# Editing a nanobody against a Rieske domain protein

The target is a Rieske domain-containing protein from Alphaproteobacteria: MAIPEREEILVGDAAELVEGKFKIIKQGTLNIGVTRLRDGTIRAVRNRCPHKGAAICKGIIGGTWPPSAPGDLAYDREGEILVCPWHGFEYDLKTGDELYRKVPTRLRFYEVIERERKIYLLVARGAADTQDSDASAA

The starting nanobody, numbered sequentially along its chain, is: QVQLQESGGGLVQAGGSLRLSCVASGRTISDDNMVWFRQAPGKERKFVAAIMDEKTDYAESVKGRFTISRDNAKNTVHLQMNSLKPEDTAVYYCHSFDFENRRVYWGKGTQVTVSS

Every structure and binding outcome here is a computer prediction, and none has been measured.

## CDR3 and the Ile60, Val83 and Pro85 patch

Is V104M likely to make the binder stickier toward the target? No, it is predicted to be less sticky. In the starting design, Val104 of the binder's CDR3 loop rests on the target's Ile60 and Val83. Methionine is also nonpolar, but it is longer and more flexible, and may settle less neatly there than branched valine. The candidate cannot be placed reliably on the target, so its new contacts are unknown. The starting design remains the current lead.

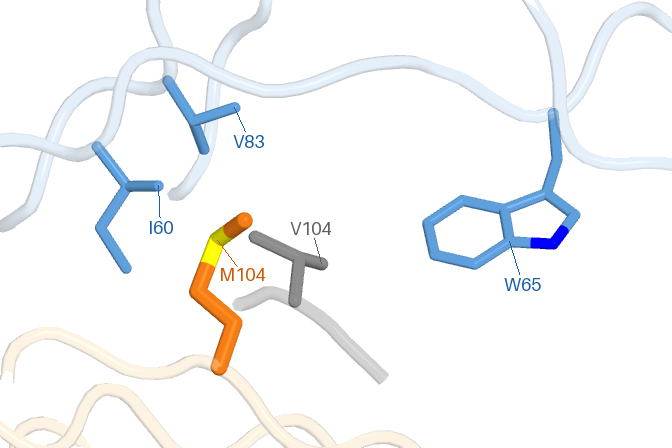
V104M beside the target's Ile60, Trp65 and Val83, with the old side chain gray, the new one orange and target residues blue. These views use one predicted model apiece and draw its polar contacts as dashes; only those that persist from model to model count as bonds in the text.

Does the F97V candidate retain less predicted affinity than the current lead? Yes, it retains less. Phe97 in CDR3 spreads over the target's Gly59, Ile60, Val83, Cys84 and Pro85. Valine may be too short to cover this largely nonpolar patch, though no dependable model of the complex shows where it sits. The edit is dropped.

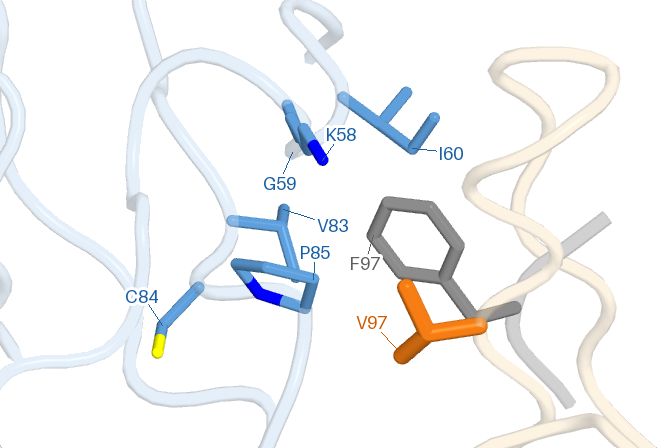
F97V near the target's Gly59, Ile60, Val83, Cys84 and Pro85.

For predicted binding, is F97L an upgrade or a downgrade? An upgrade, and it becomes the current lead. The binder's Leu97 gives up the ring's contacts with the target's Gly59 and Cys84 but keeps Ile60, Val83 and Pro85. Meanwhile, the binder's Phe99 reaches the target's Ile60, and framework Tyr93 meets the target's Leu73. Leucine plausibly offers reach that valine lacks, while leaving its neighbours more room to settle than phenylalanine does.

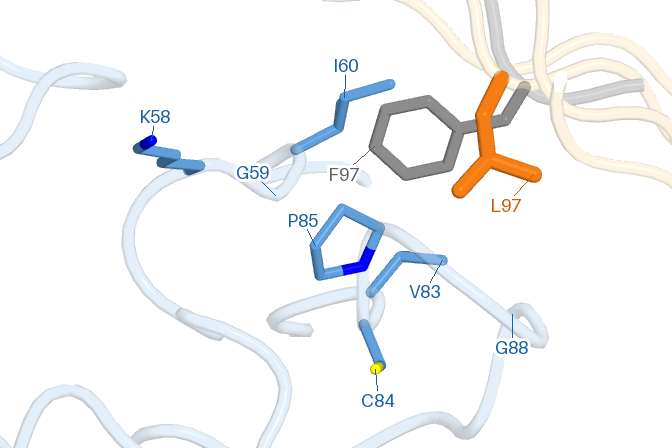
F97L among the target's Gly59, Ile60, Val83, Cys84 and Pro85.

## CDR1 and the middle of CDR3

Should we expect N33G+R102V to make the binder stickier? No, it is predicted to be far less sticky, and it is set aside. In the current lead, Asn33 of CDR1 hydrogen-bonds to the backbone of the target's Pro85. Arg102 of CDR3 bonds to the backbone of the target's Gly20 and lies against Lys21. Neither glycine nor valine can make a side-chain hydrogen bond, which may explain the loss. The candidate has no trustworthy placement, however, and the two effects cannot be separated.

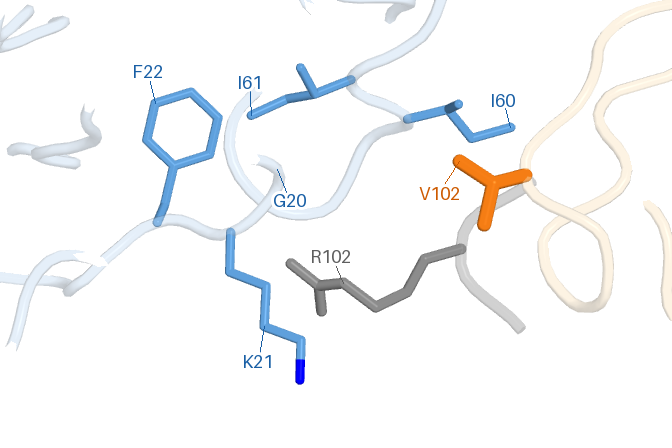
R102V near the target's Gly20, Lys21, Ile60 and Ile61.

Does F99A+R102T retain less modelled affinity than the current lead? Yes, far less, and neither edit is kept. The binder's Phe99 covers the target's Ile60 and Pro85, a surface that alanine's methyl group could hardly span. Threonine is probably also too short to copy Arg102's contacts with the target's Gly20 and Lys21. Either loss could matter, and the modelled complex is too uncertain to tell us which.

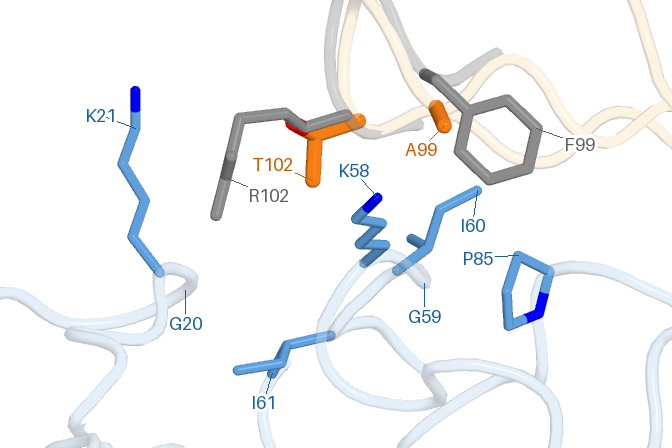
F99A+R102T with the target's Gly20, Lys21, Ile60 and Pro85.

Is N33I a step up or a step down for computed binding? A step down, so Asn33 stays. Isoleucine has no amide with which to hydrogen-bond to the backbone of the target's Pro85. The binder is now modelled in a different orientation, with its Ile33 against the target's Leu73. This suggests that asparagine's bond helps hold the nanobody in register.

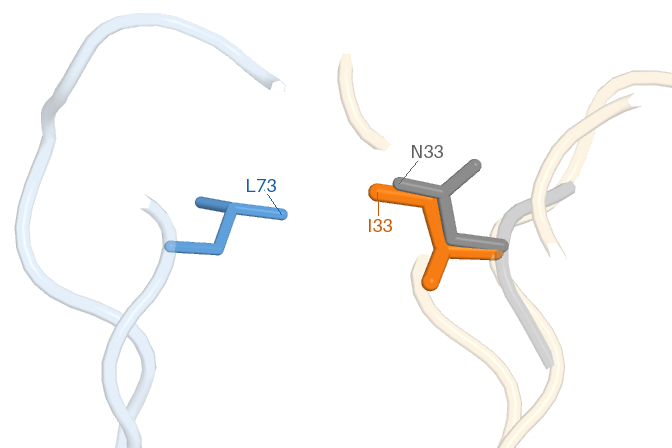
N33I beside the target's Leu73, with the old binder laid onto the new pose.

Is M34I likely to make the nanobody stickier? Yes, it is predicted to be stickier, and it joins F97L in the current lead. Neither methionine nor isoleucine at this CDR1 position keeps up any contact with the target, and the binder's Tyr93 even loses touch with the target's Leu73. The contacts therefore do not explain the gain. This position usually points into a nanobody's core, so an indirect effect on loop shape is possible.

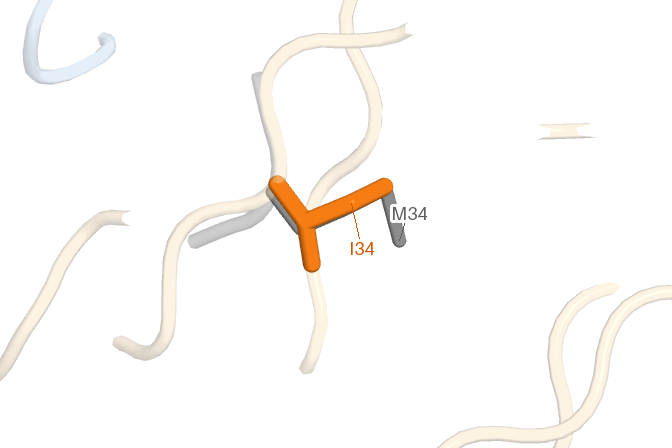
M34I, with no target residue close enough to be drawn.

## The binder's loops around Pro85, Trp86 and His87

Does M52R hold less predicted affinity than the current lead? Yes, it holds less, and the current lead stands. Met52 in CDR2 leans on the target's Trp86, as does the arginine that replaces it. The binder's Ala50 and Lys55 also come against that tryptophan, and its Asn33 gains a hydrogen bond to the tryptophan's backbone. These added contacts leave the decline unexplained: a busier interface need not be a better one.

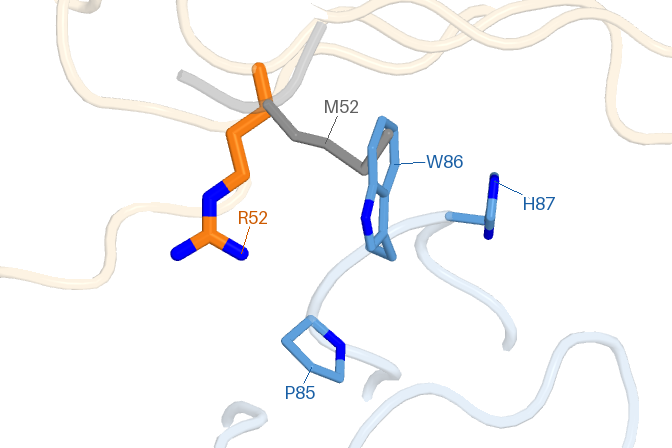
M52R beside the target's Pro85, Trp86 and His87.

For modelled binding, is F99L an upgrade or a downgrade? Neither; it is a sideways move and is not adopted. The binder's Leu99 touches the target's Ile60 and Pro85 just as phenylalanine does, although its Leu97 slips off the target's Val83. An aromatic ring appears dispensable here if a sizeable nonpolar side chain takes its place.

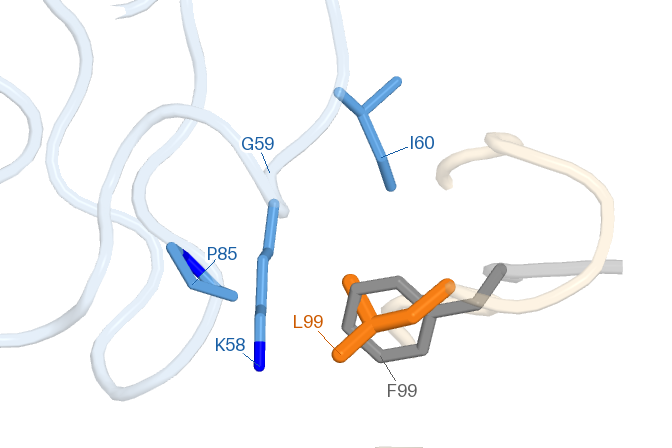
F99L near the target's Gly59, Ile60 and Pro85.

Is V35H+D98F+R102V+R103Y likely to give a stickier binder? No, the prediction is far less sticky, and all four edits are discarded. Val35 in CDR1 sits against the target's His87. In the current lead, Asp98, Arg102 and Arg103 of CDR3 only graze the target's Ile60, with Arg102 also brushing Ile61. A larger, polar histidine might crowd His87, while replacing three charged residues might reshape CDR3. With no reliable structure for the candidate, both ideas remain conjecture.

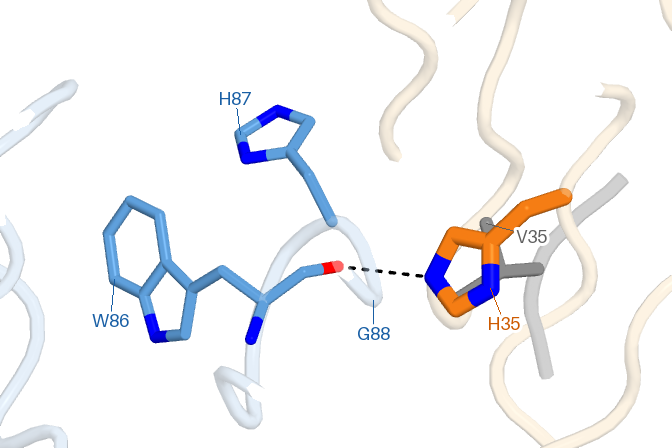
V35H beside the target's Trp86, His87 and Gly88.

Does D31G+M52R+F99L+V104I retain less computed affinity than the current lead? No, it holds more, and all four edits are carried forward. The binder's position 31 has no lasting target contact before or after. Its Arg52 stays on the target's Trp86, and its Leu99 on Ile60 and Pro85. The visible difference is the binder's Ile104, which keeps valine's contacts with the target's Ile60 and Val83 and adds Trp65.

Isoleucine extends valine by one carbon while preserving the branching that methionine lacks. That is an attractive explanation, but no candidate tests V104I alone. Notice, too, that M52R is unfavorable by itself yet belongs to a favorable combination; we cannot tell whether it helps here or is merely carried along.

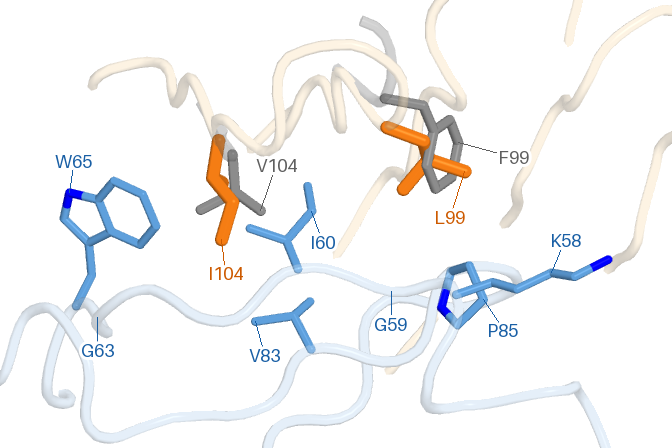
V104I+F99L with the target's Ile60, Trp65, Val83 and Pro85.

## CDR3 near Lys21 and Ile61

Is R102Q+R103K an upgrade or a downgrade for predicted binding? An upgrade, and the pair enters the current lead. Before the edit, the binder's Arg102 lies against the target's Lys21, putting two positive charges close together. Neutral Gln102 instead hydrogen-bonds to the backbone of the target's Gly59 and Ile61 and rests on Ile60. The binder's position 103 only skims Ile60, whether arginine or lysine.

Glutamine may relieve repulsion while supplying polar reach that valine and threonine lack. The contacts thus point toward position 102, although the paired edit prevents firm credit.

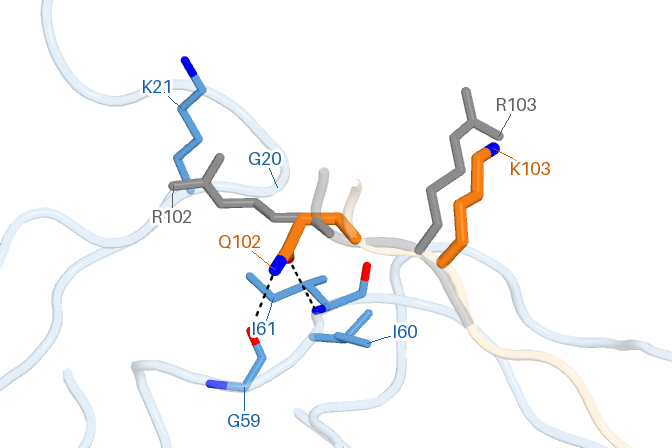
R102Q+R103K near the target's Lys21, Gly59, Ile60 and Ile61.

## CDR2 and the nonpolar face of CDR3

Is D57H expected to make the binder stickier? No, it is predicted to be much less sticky, so Asp57 stays. This CDR2 aspartate nestles against the target's His87 and hydrogen-bonds to it. Histidine is bulkier and lacks the negative charge, so it probably cannot reproduce that pairing. No convincing placement emerges to show what it does instead.

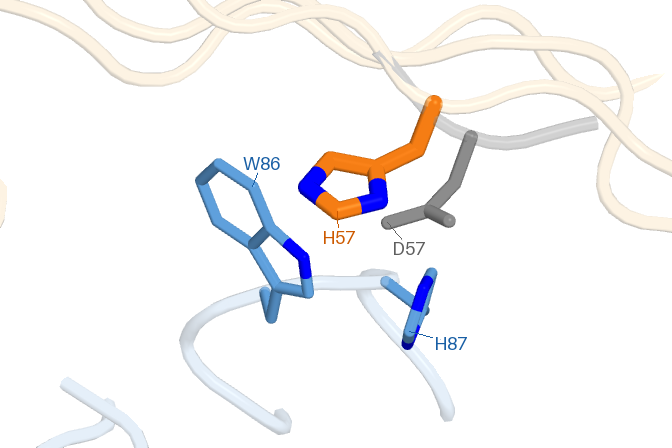
D57H beside the target's Trp86 and His87.

Does R52L+I104W retain less predicted affinity than the current lead? Yes, far less, and it is not kept. Like arginine, the binder's Leu52 touches the target's Trp86. Its Trp104 keeps the target's Ile60, Trp65 and Val83 and adds Gly62, Gly63 and Tyr75. The binder's Ala50 and Lys55 also reach Trp86, and its Asp57 forms a salt bridge with the target's Lys52.

Against these gains, the binder's Arg45 loses its hydrogen bond to the backbone of the target's Trp65, while its Tyr93 and Leu97 part from the target's Leu73 and Val83, respectively. The large new ring may wedge established contacts apart, though R52L could share the blame.

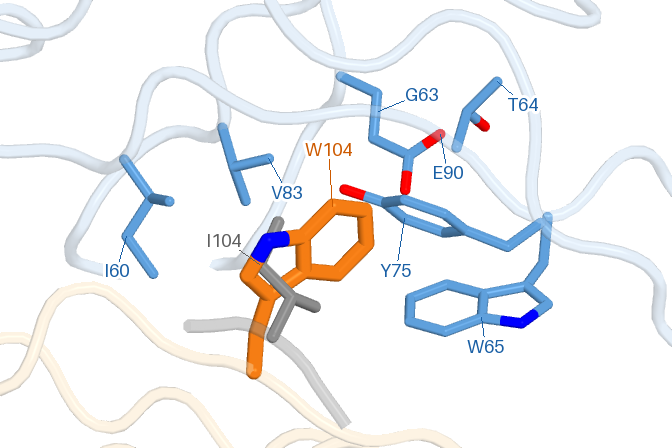
I104W among the target's Ile60, Gly63, Trp65, Tyr75 and Val83.

For computed binding, is R52Q+D57L+L97G+L99I an upgrade or a downgrade? A large downgrade, leaving the current lead in place. D57L removes the group that hydrogen-bonds to the target's His87, and L97G removes the side chain covering its Ile60, Val83 and Pro85. R52Q alters the partner of the target's Trp86, while L99I reshapes the side chain on its Gly59, Ile60 and Pro85. Earlier single edits make binder positions 57 and 97 the natural suspects, but this candidate isolates neither and yields no credible complex.

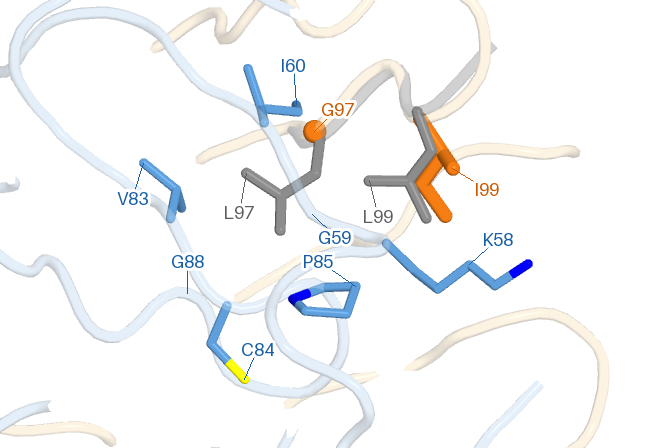
L99I+L97G near the target's Gly59, Ile60, Val83 and Pro85, with the candidate laid onto the earlier design's pose.

## The whole interface

The best design overall is the R102Q+R103K candidate, which carries D31G+M34I+M52R+F97L+F99L+R102Q+R103K+V104I relative to the start: QVQLQESGGGLVQAGGSLRLSCVASGRTISGDNIVWFRQAPGKERKFVAAIRDEKTDYAESVKGRFTISRDNAKNTVHLQMNSLKPEDTAVYYCHSLDLENQKIYWGKGTQVTVSS

It is predicted to bind far better than the starting nanobody, with moderate confidence in the modelled interface.

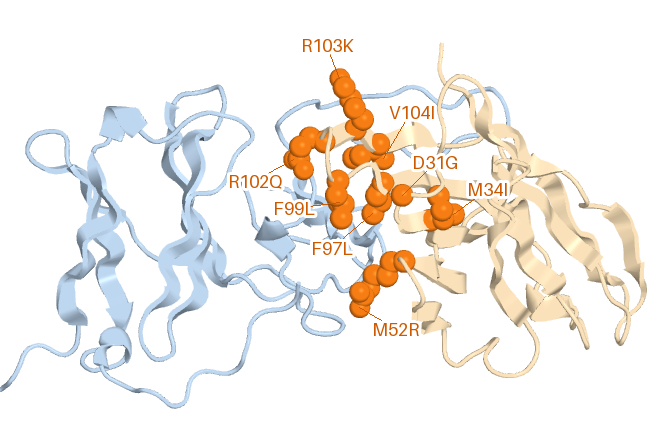
The final complex, with the target pale blue, the binder pale orange and side chains that differ from the start as orange spheres.

So what does this target want from a binder? Over its Ile60, Val83 and Pro85, the predictions favor medium-sized, branched nonpolar side chains: leucine at binder position 97, leucine (or equally phenylalanine) at 99, and isoleucine or valine at 104. Around that patch they favor hydrogen-bonding partners, with the binder's Asn33 at the target's Pro85 backbone, its Asp57 at His87, and probably its Gln102 at the Gly59 and Ile61 backbone.

The best design also keeps the binder's Val35 on the target's His87 and a long side chain at 52 on Trp86. Its framework contributes contacts that no edit tests: Phe37, Phe47 and Trp106 lie on the target's Gly88, Phe89 and Trp65, while Glu44 and Arg45 form salt bridges with the target's Arg101 and Glu90.

The predictions discourage shrinking binder position 97 below leucine, or putting isoleucine at 33, histidine at 57 or methionine at 104. With less certainty, since the evidence comes from combined edits, they also warn against alanine at 99, valine or threonine at 102, and tryptophan at 104.